# Reading a nanobody interface, swap by swap

The target is a helix-turn-helix transcriptional regulator from Bacillales.

Target sequence: MDFTSTVKNILSQNGMKNAELARQAGYSSQHIHDLLSGDRRWNEDSMNKVCDVLGIKVNYQTTESNVEVINQVDCSH

Starting nanobody, numbered sequentially along the chain: QVQLVESGGGLVQAGGSLRLSCAASGFTDDLDVMYWYRQAPGKEREWVAAIEVDGGIAEYADSVKGRFTISRDNAKNTVYLQMNSLKPEDTAVYYCYVYDGVKYWGQGTQVTVSA

Backbone model:
Amino acid sequence: MDFTSTVKNILSQNGMKNAELARQAGYSSQHIHDLLSGDRRWNEDSMNKVCDVLGIKVNYQTTESNVEVINQVDCSH
Amino acid sequence: QVQLVESGGGLVQAGGSLRLSCAASGFTDDLDVMYWYRQAPGKEREWVAAIEVDGGIAEYADSVKGRFTISRDNAKNTVYLQMNSLKPEDTAVYYCYVYDGVKYWGQGTQVTVSA
Repeated sequence: MDFTSTVKNILSQNGMKNAELARQAGYSSQHIHDLLSGDRRWNEDSMNKVCDVLGIKVNYQTTESNVEVINQVDCSH
Repeated sequence: QVQLVESGGGLVQAGGSLRLSCAASGFTDDLDVMYWYRQAPGKEREWVAAIEVDGGIAEYADSVKGRFTISRDNAKNTVYLQMNSLKPEDTAVYYCYVYDGVKYWGQGTQVTVSA
């Protein structure tokens, strides 16, 4: 599921209108429309602001399992 | 189903005024924002104005700010675009538009502004 679909699903689940998302995220209603309809690309600023409003956490992981390497070398005391 | 019908277009001299209407029918009370777009010959369709159905908050493209006013009549399910101080560059087909996960376009109304 891509980011746009995730946002749409959360808006539907919460009963939140696109205009309300725009107001809370600090964007115009036209700006949010363009993001959700695919007429405008998301950027870091728009993703961060929308994630803050909707309570979305975005996590990044490497494909090389760097977290597992750290766990393997954990010299915990 | 939402259906959108524009009216009020015509020929007007520069500096003149026109009032466009968009009658929405077949929609539920779930409409969120209503939009006006326009398309000049040989150009891409561009956003002009938007109005929130519930709060009446209006937004405008920079090219029309101070000259155009979007408004809504809840009792008639109608959106208006008052266009003042018209310029030849405002010549276009004007479209009413709604997005509810699906894009709904009206058929458009021609506005022609002569010098």

All structures and binding effects here are predictions from computer models, not measurements.

## 1. D29S+Y97Q

Q: Binder Y97, in CDR3, packs against target H33 and hydrogen-bonds to it, while D29, in CDR1, has no steady partner. Is D29S+Y97Q a downgrade from its parent, the starting design?

A: Yes, a predicted downgrade, so the parent stays. The mutant has no reliable placement on the target. Losing the ring against H33 is a plausible cause, though neither swap is tested alone.

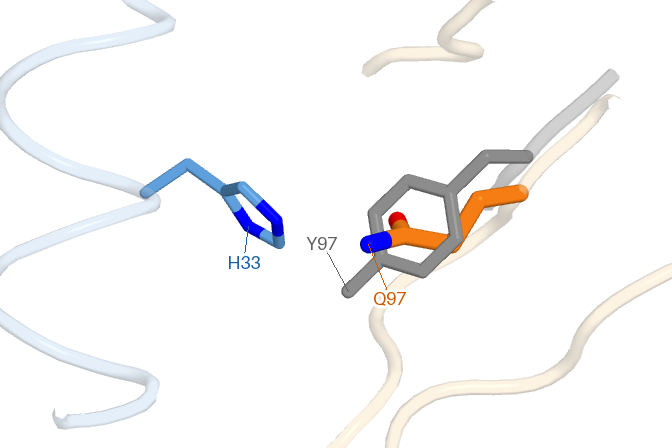
Y97Q beside target H33, with the old side chain gray, the new one orange and target residues blue. In every panel, a dashed line is a polar contact in that particular model; the text follows the consensus of the predictions, so the two can differ.

## 2. E52D+K103E

Q: Binder E52, in CDR2, rests on target A19, and K103, in CDR3, forms a salt bridge with target D39. Does E52D+K103E hurt or help binding?

A: It hurts badly in the prediction, and both swaps are dropped. No convincing binding mode emerges. The shorter aspartate may fit poorly, or the new glutamate may repel D39.

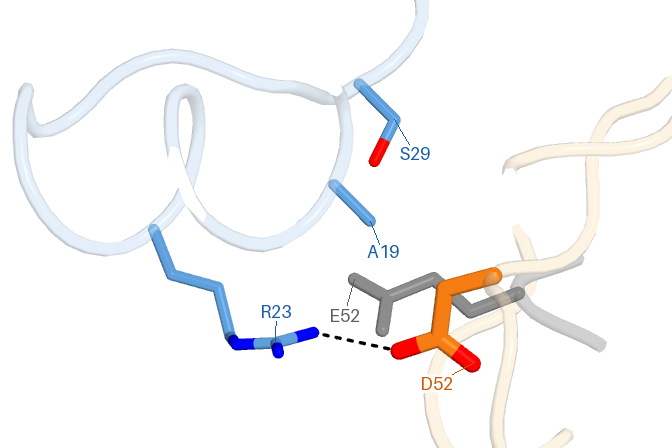
E52D with target A19, R23 and S29.

## 3. G55Y+G101F

Q: Neither binder G55, in CDR2, nor G101, in CDR3, steadily touches the target. Would G55Y+G101F be preferred over the parent?

A: Yes, it is predicted to bind better and becomes the parent. Y55 lies against target R23, while F101 finds no steady partner. Binder L31, D32 and W47 gain contacts with target K17, N18 and Q30 respectively, and binder Y35 leaves Q30. Aromatic rings pair well with arginine's flat, charged end, but the credit belongs to the two swaps together.

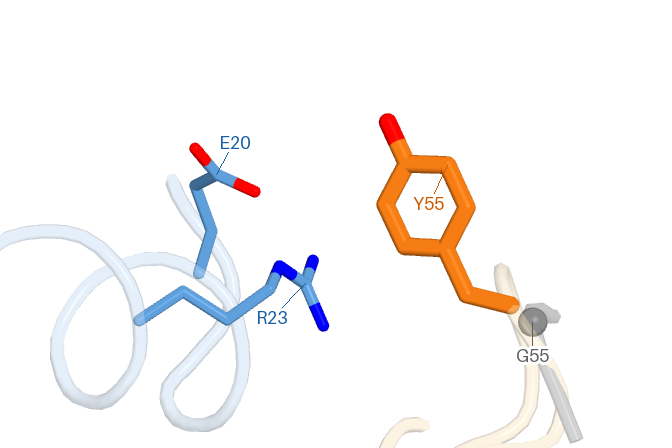
G55Y with target E20 and R23.

## 4. E59I

Q: Binder E59, in CDR2, sits against target S28 and S29, hydrogen-bonding to S29 and the backbone of S29 and Q30. Should E59I count as a downgrade?

A: Yes, a large predicted one, and the parent stands. The complex no longer models confidently, probably because isoleucine's side chain cannot accept those hydrogen bonds.

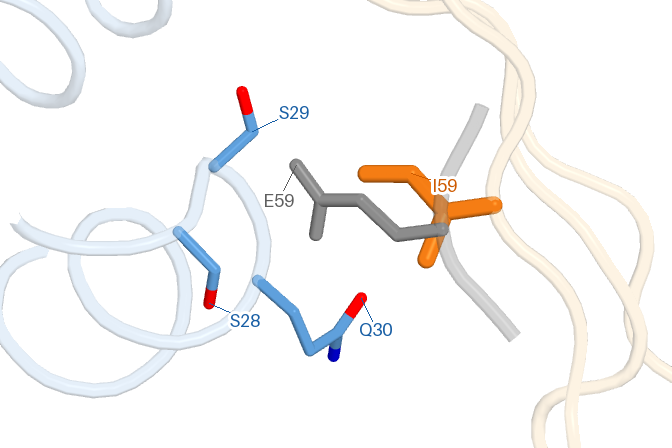
E59I with target S28, S29 and Q30.

## 5. V33L+Y99E

Q: Binder V33, in CDR1, touches target S29. Binder Y99, in CDR3, covers target H33, L36 and S37 and hydrogen-bonds to K8 and the L36 backbone. Does V33L+Y99E help or hurt?

A: It sharply hurts predicted binding and is set aside. The nanobody's position becomes uncertain. Leucine may crowd S29, and glutamate, though it could attract K8, lacks tyrosine's broad packing surface.

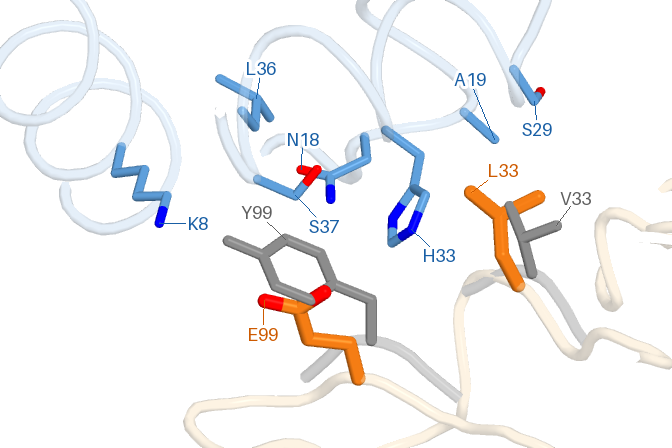
V33L+Y99E with target K8, N18, A19, S29, H33, L36 and S37.

## 6. V33A

Q: Now binder V33 alone changes where it meets target S29. Would V33A be preferred?

A: No, the parent is expected to bind far better. The mutant settles into no dependable arrangement, suggesting that valine's branches fill a space that alanine leaves open.

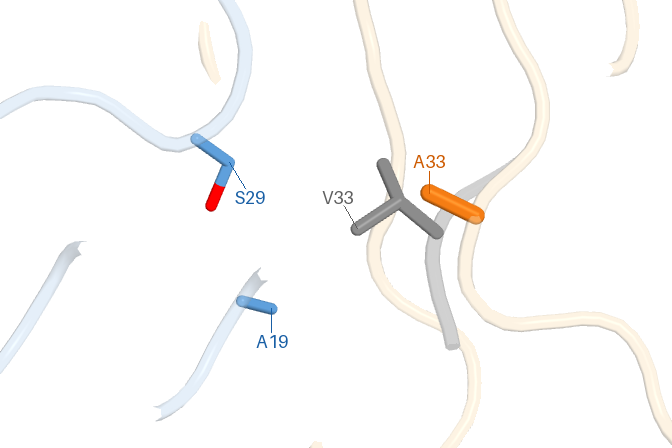
V33A with target A19 and S29.

## 7. D54S

Q: Binder D54, in CDR2, leans on target K17 and forms a salt bridge with it. Is D54S a step down?

A: Yes, a computed step down, so D54 stays. Serine makes no lasting contact, binder L31 loses its bond to K17, and binder D32 stops packing against target N18. The negative charge likely helps hold these loops near the target's basic residues.

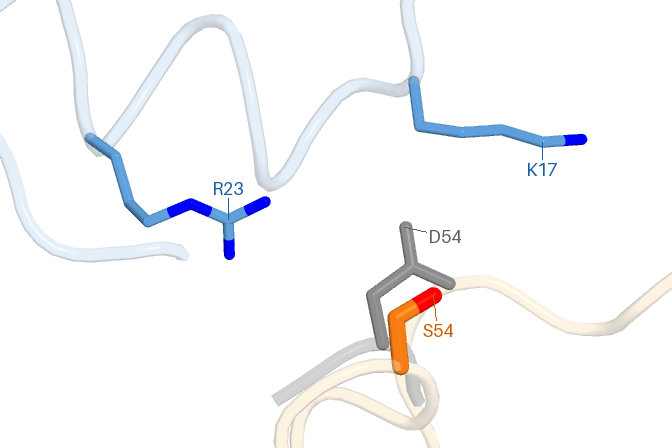
D54S with target K17 and R23.

## 8. I57F

Q: Binder I57, in CDR2, only grazes target R23. Does I57F hurt or help?

A: It hurts modelled binding and is not kept. Phenylalanine does pack against R23, but the bond between binder L31 and target K17 disappears. The bulkier ring may gain its contact by disturbing the fit elsewhere.

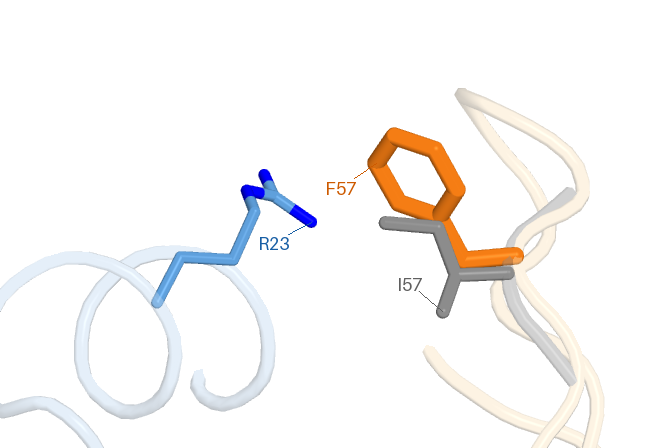
I57F with target R23.

## 9. K103M

Q: Binder K103 pairs its charge with target D39. Would K103M engage the target better than the parent does?

A: No, neither is predicted to bind better, so lysine remains. Methionine gives up the salt bridge and merely brushes target S37. That bridge apparently adds little, as is common when water competes for the charges.

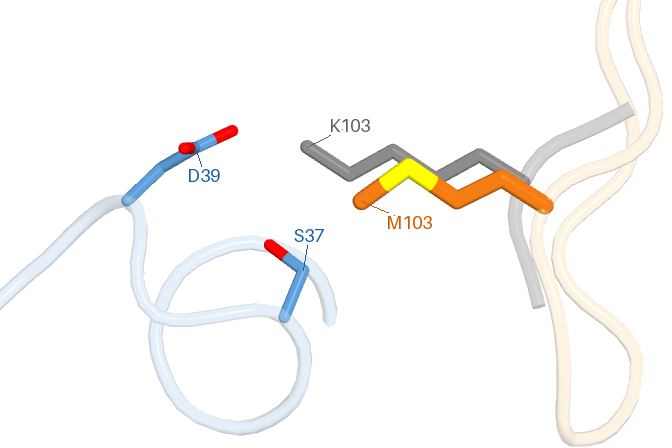
K103M with target S37 and D39.

## 10. D32S+Y55D

Q: Binder D32, in CDR1, nestles against target K17 and N18 and hydrogen-bonds to the backbone of N18 and A19. Binder Y55 lies on target R23. Is D32S+Y55D a downgrade?

A: Yes, a steep one by prediction, and the parent holds. No trustworthy complex results. Serine may not reach the backbone, and aspartate at 55 may not replace a ring, despite complementing arginine's charge.

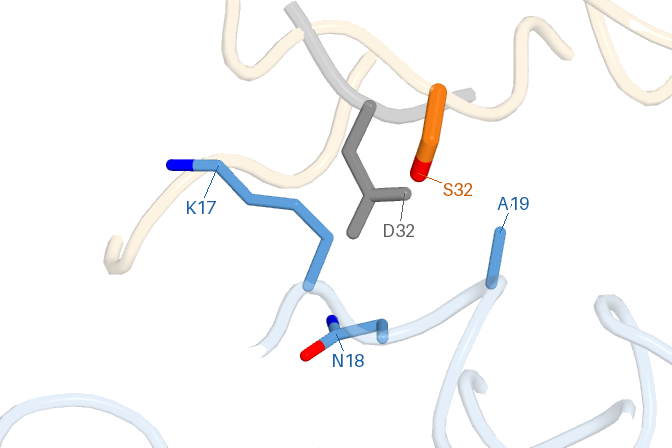
D32S with target K17, N18 and A19.

## 11. D32L

Q: Consider binder D32 alone, with its bonds to the backbone of target N18 and A19. Does D32L help or hurt?

A: It is predicted to hurt greatly, so D32 stays. The mutant cannot be placed with confidence. Leucine branches like aspartate but accepts no side-chain hydrogen bonds, so polarity seems to matter here.

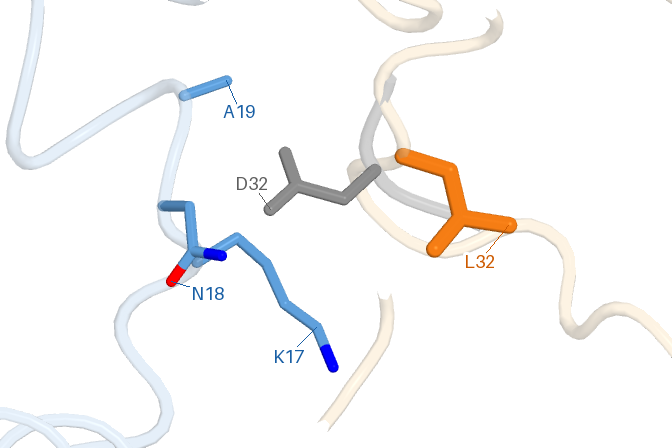
D32L with target K17, N18 and A19.

## 12. Y99M

Q: Binder Y99 packs along target H33, L36 and S37 while bonding to K8 and the L36 backbone. Would Y99M be preferred?

A: No, the parent binds far better in the model. Methionine still touches H33 and S37 but loses the L36 packing and the hydrogen bonds. A flexible, greasy chain appears to be a poor substitute for a hydroxyl-tipped ring.

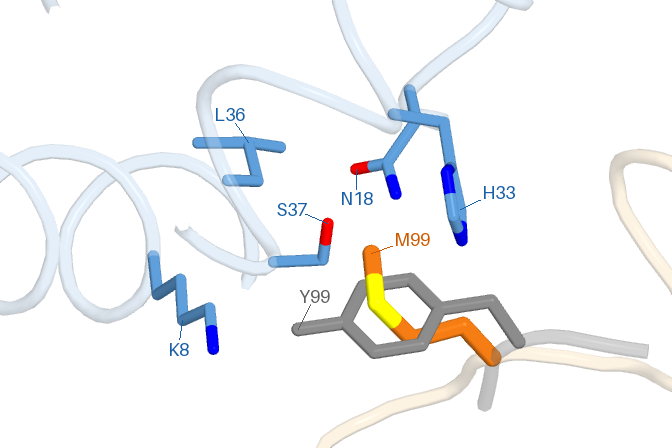
Y99M with target K8, N18, H33, L36 and S37.

## 13. Y55S

Q: Binder Y55 rests against target R23. Should Y55S be considered a downgrade?

A: Yes, a large computed downgrade, and Y55 is retained. No clear binding mode survives. The ring probably contributes, but its absence cannot explain everything, since the starting design forms a modelled interface with glycine here.

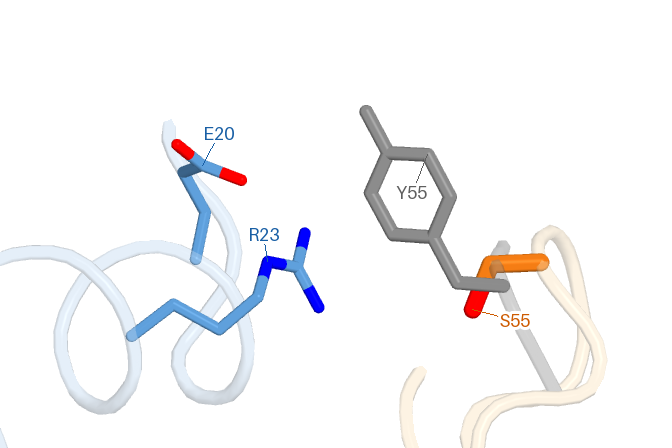
Y55S with target E20 and R23.

## 14. D30N+E59A

Q: Binder D30, in CDR1, skims target K17, while binder E59 hydrogen-bonds to target S29 and Q30. Does D30N+E59A hurt or help?

A: It hurts predicted binding severely, and neither swap is kept. The model finds no secure placement. As with E59I, losing glutamate's hydrogen bonds is a likely cause, though D30N may share the blame.

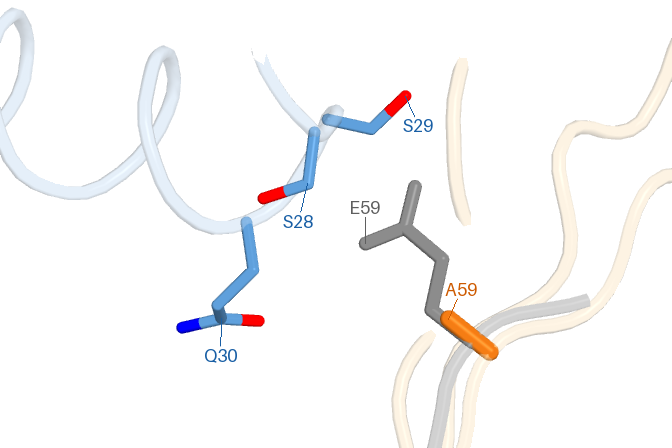
E59A with target S28, S29 and Q30.

## 15. L31Q+K103H

Q: Binder L31, in CDR1, bonds through its backbone to target K17, and binder K103 pairs with target D39. Would L31Q+K103H be favored over the parent?

A: No, the parent is predicted to bind far better. The mutant's placement is unresolved, and the contacts do not explain why: glutamine keeps the backbone, and K103M suggests the bridge is dispensable. Perhaps leucine supports the loop's shape, or histidine fits poorly.

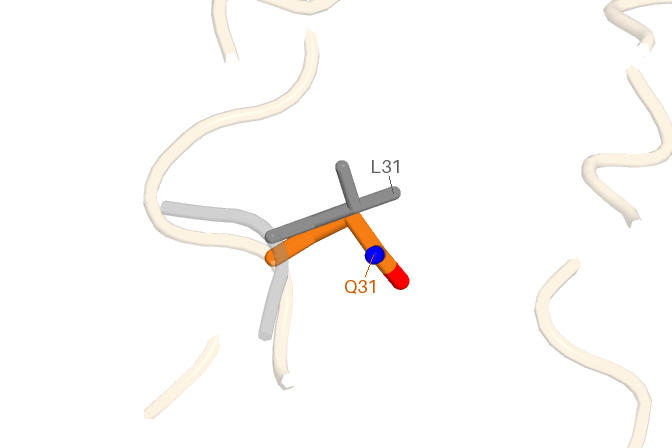
L31Q, with no target residue close enough to be drawn.

## 16. E52Q

Q: In the present parent, binder E52 touches target A19 and forms a salt bridge with target R23. Is E52Q a downgrade?

A: No, a predicted upgrade, and it becomes the parent. Q52 packs against A19 and R23 and hydrogen-bonds to R23 and target S29. Binder V33 now reaches A19, and binder Y35 bonds to the S29 backbone. In exchange, binder L31 and W47 lose their hydrogen bonds to the target, and binder D54 leaves target K17, pairing with R23 instead. Glutamine keeps glutamate's reach but donates as well as accepts hydrogen bonds, which may suit a spot between arginine and serine.

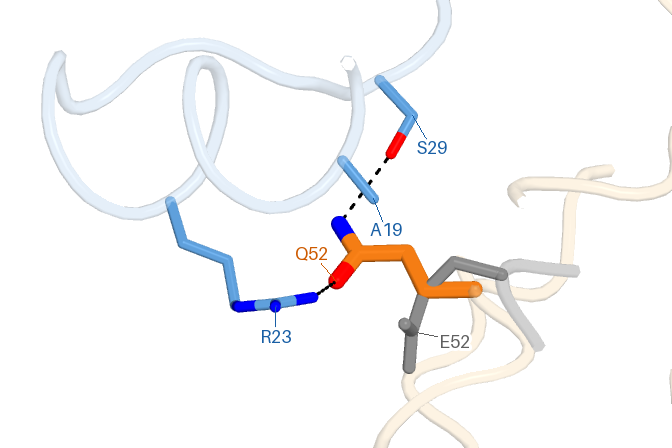
E52Q with target A19, R23 and S29.

## What this target wants

The best design carries E52Q+G55Y+G101F. It is predicted to bind far better than the start, with moderate confidence in its modelled interface.

Final sequence: QVQLVESGGGLVQAGGSLRLSCAASGFTDDLDVMYWYRQAPGKEREWVAAIQVDYGIAEYADSVKGRFTISRDNAKNTVYLQMNSLKPEDTAVYYCYVYDFVKYWGQGTQVTVSA

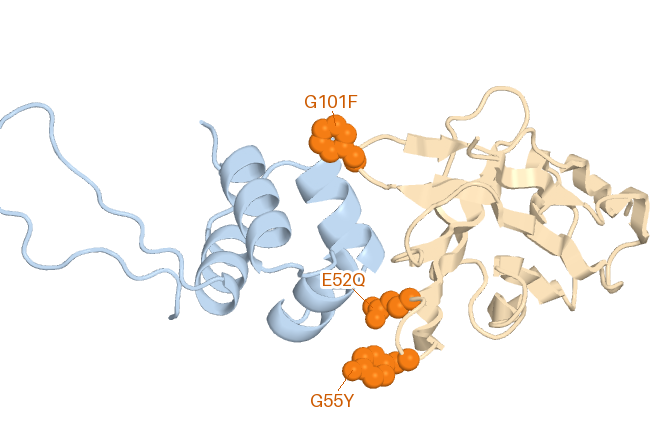
The final complex, with the target pale blue, the binder pale orange and the side chains changed by E52Q+G55Y+G101F as orange spheres.

The predictions favor hydrogen-bond acceptors facing the target's backbone: binder D32 at target N18 and A19, and binder E59 at target S29. Against target A19 and S29, they favor a compact valine at binder position 33 and a neutral glutamine at 52.

Around target R23, they favor an acid at binder position 54 and a tyrosine at 55. Around target H33, they favor keeping the binder's tyrosines, most clearly Y99, which also bonds to target K8, and probably Y97. Binder position 103 tolerates methionine, and the contribution of F101 is unknown.

The predictions argue against hydrophobic replacements at binder positions 32 and 59, alanine at 33, serine at 54 or 55, phenylalanine at 57, and giving up the tyrosine at 99.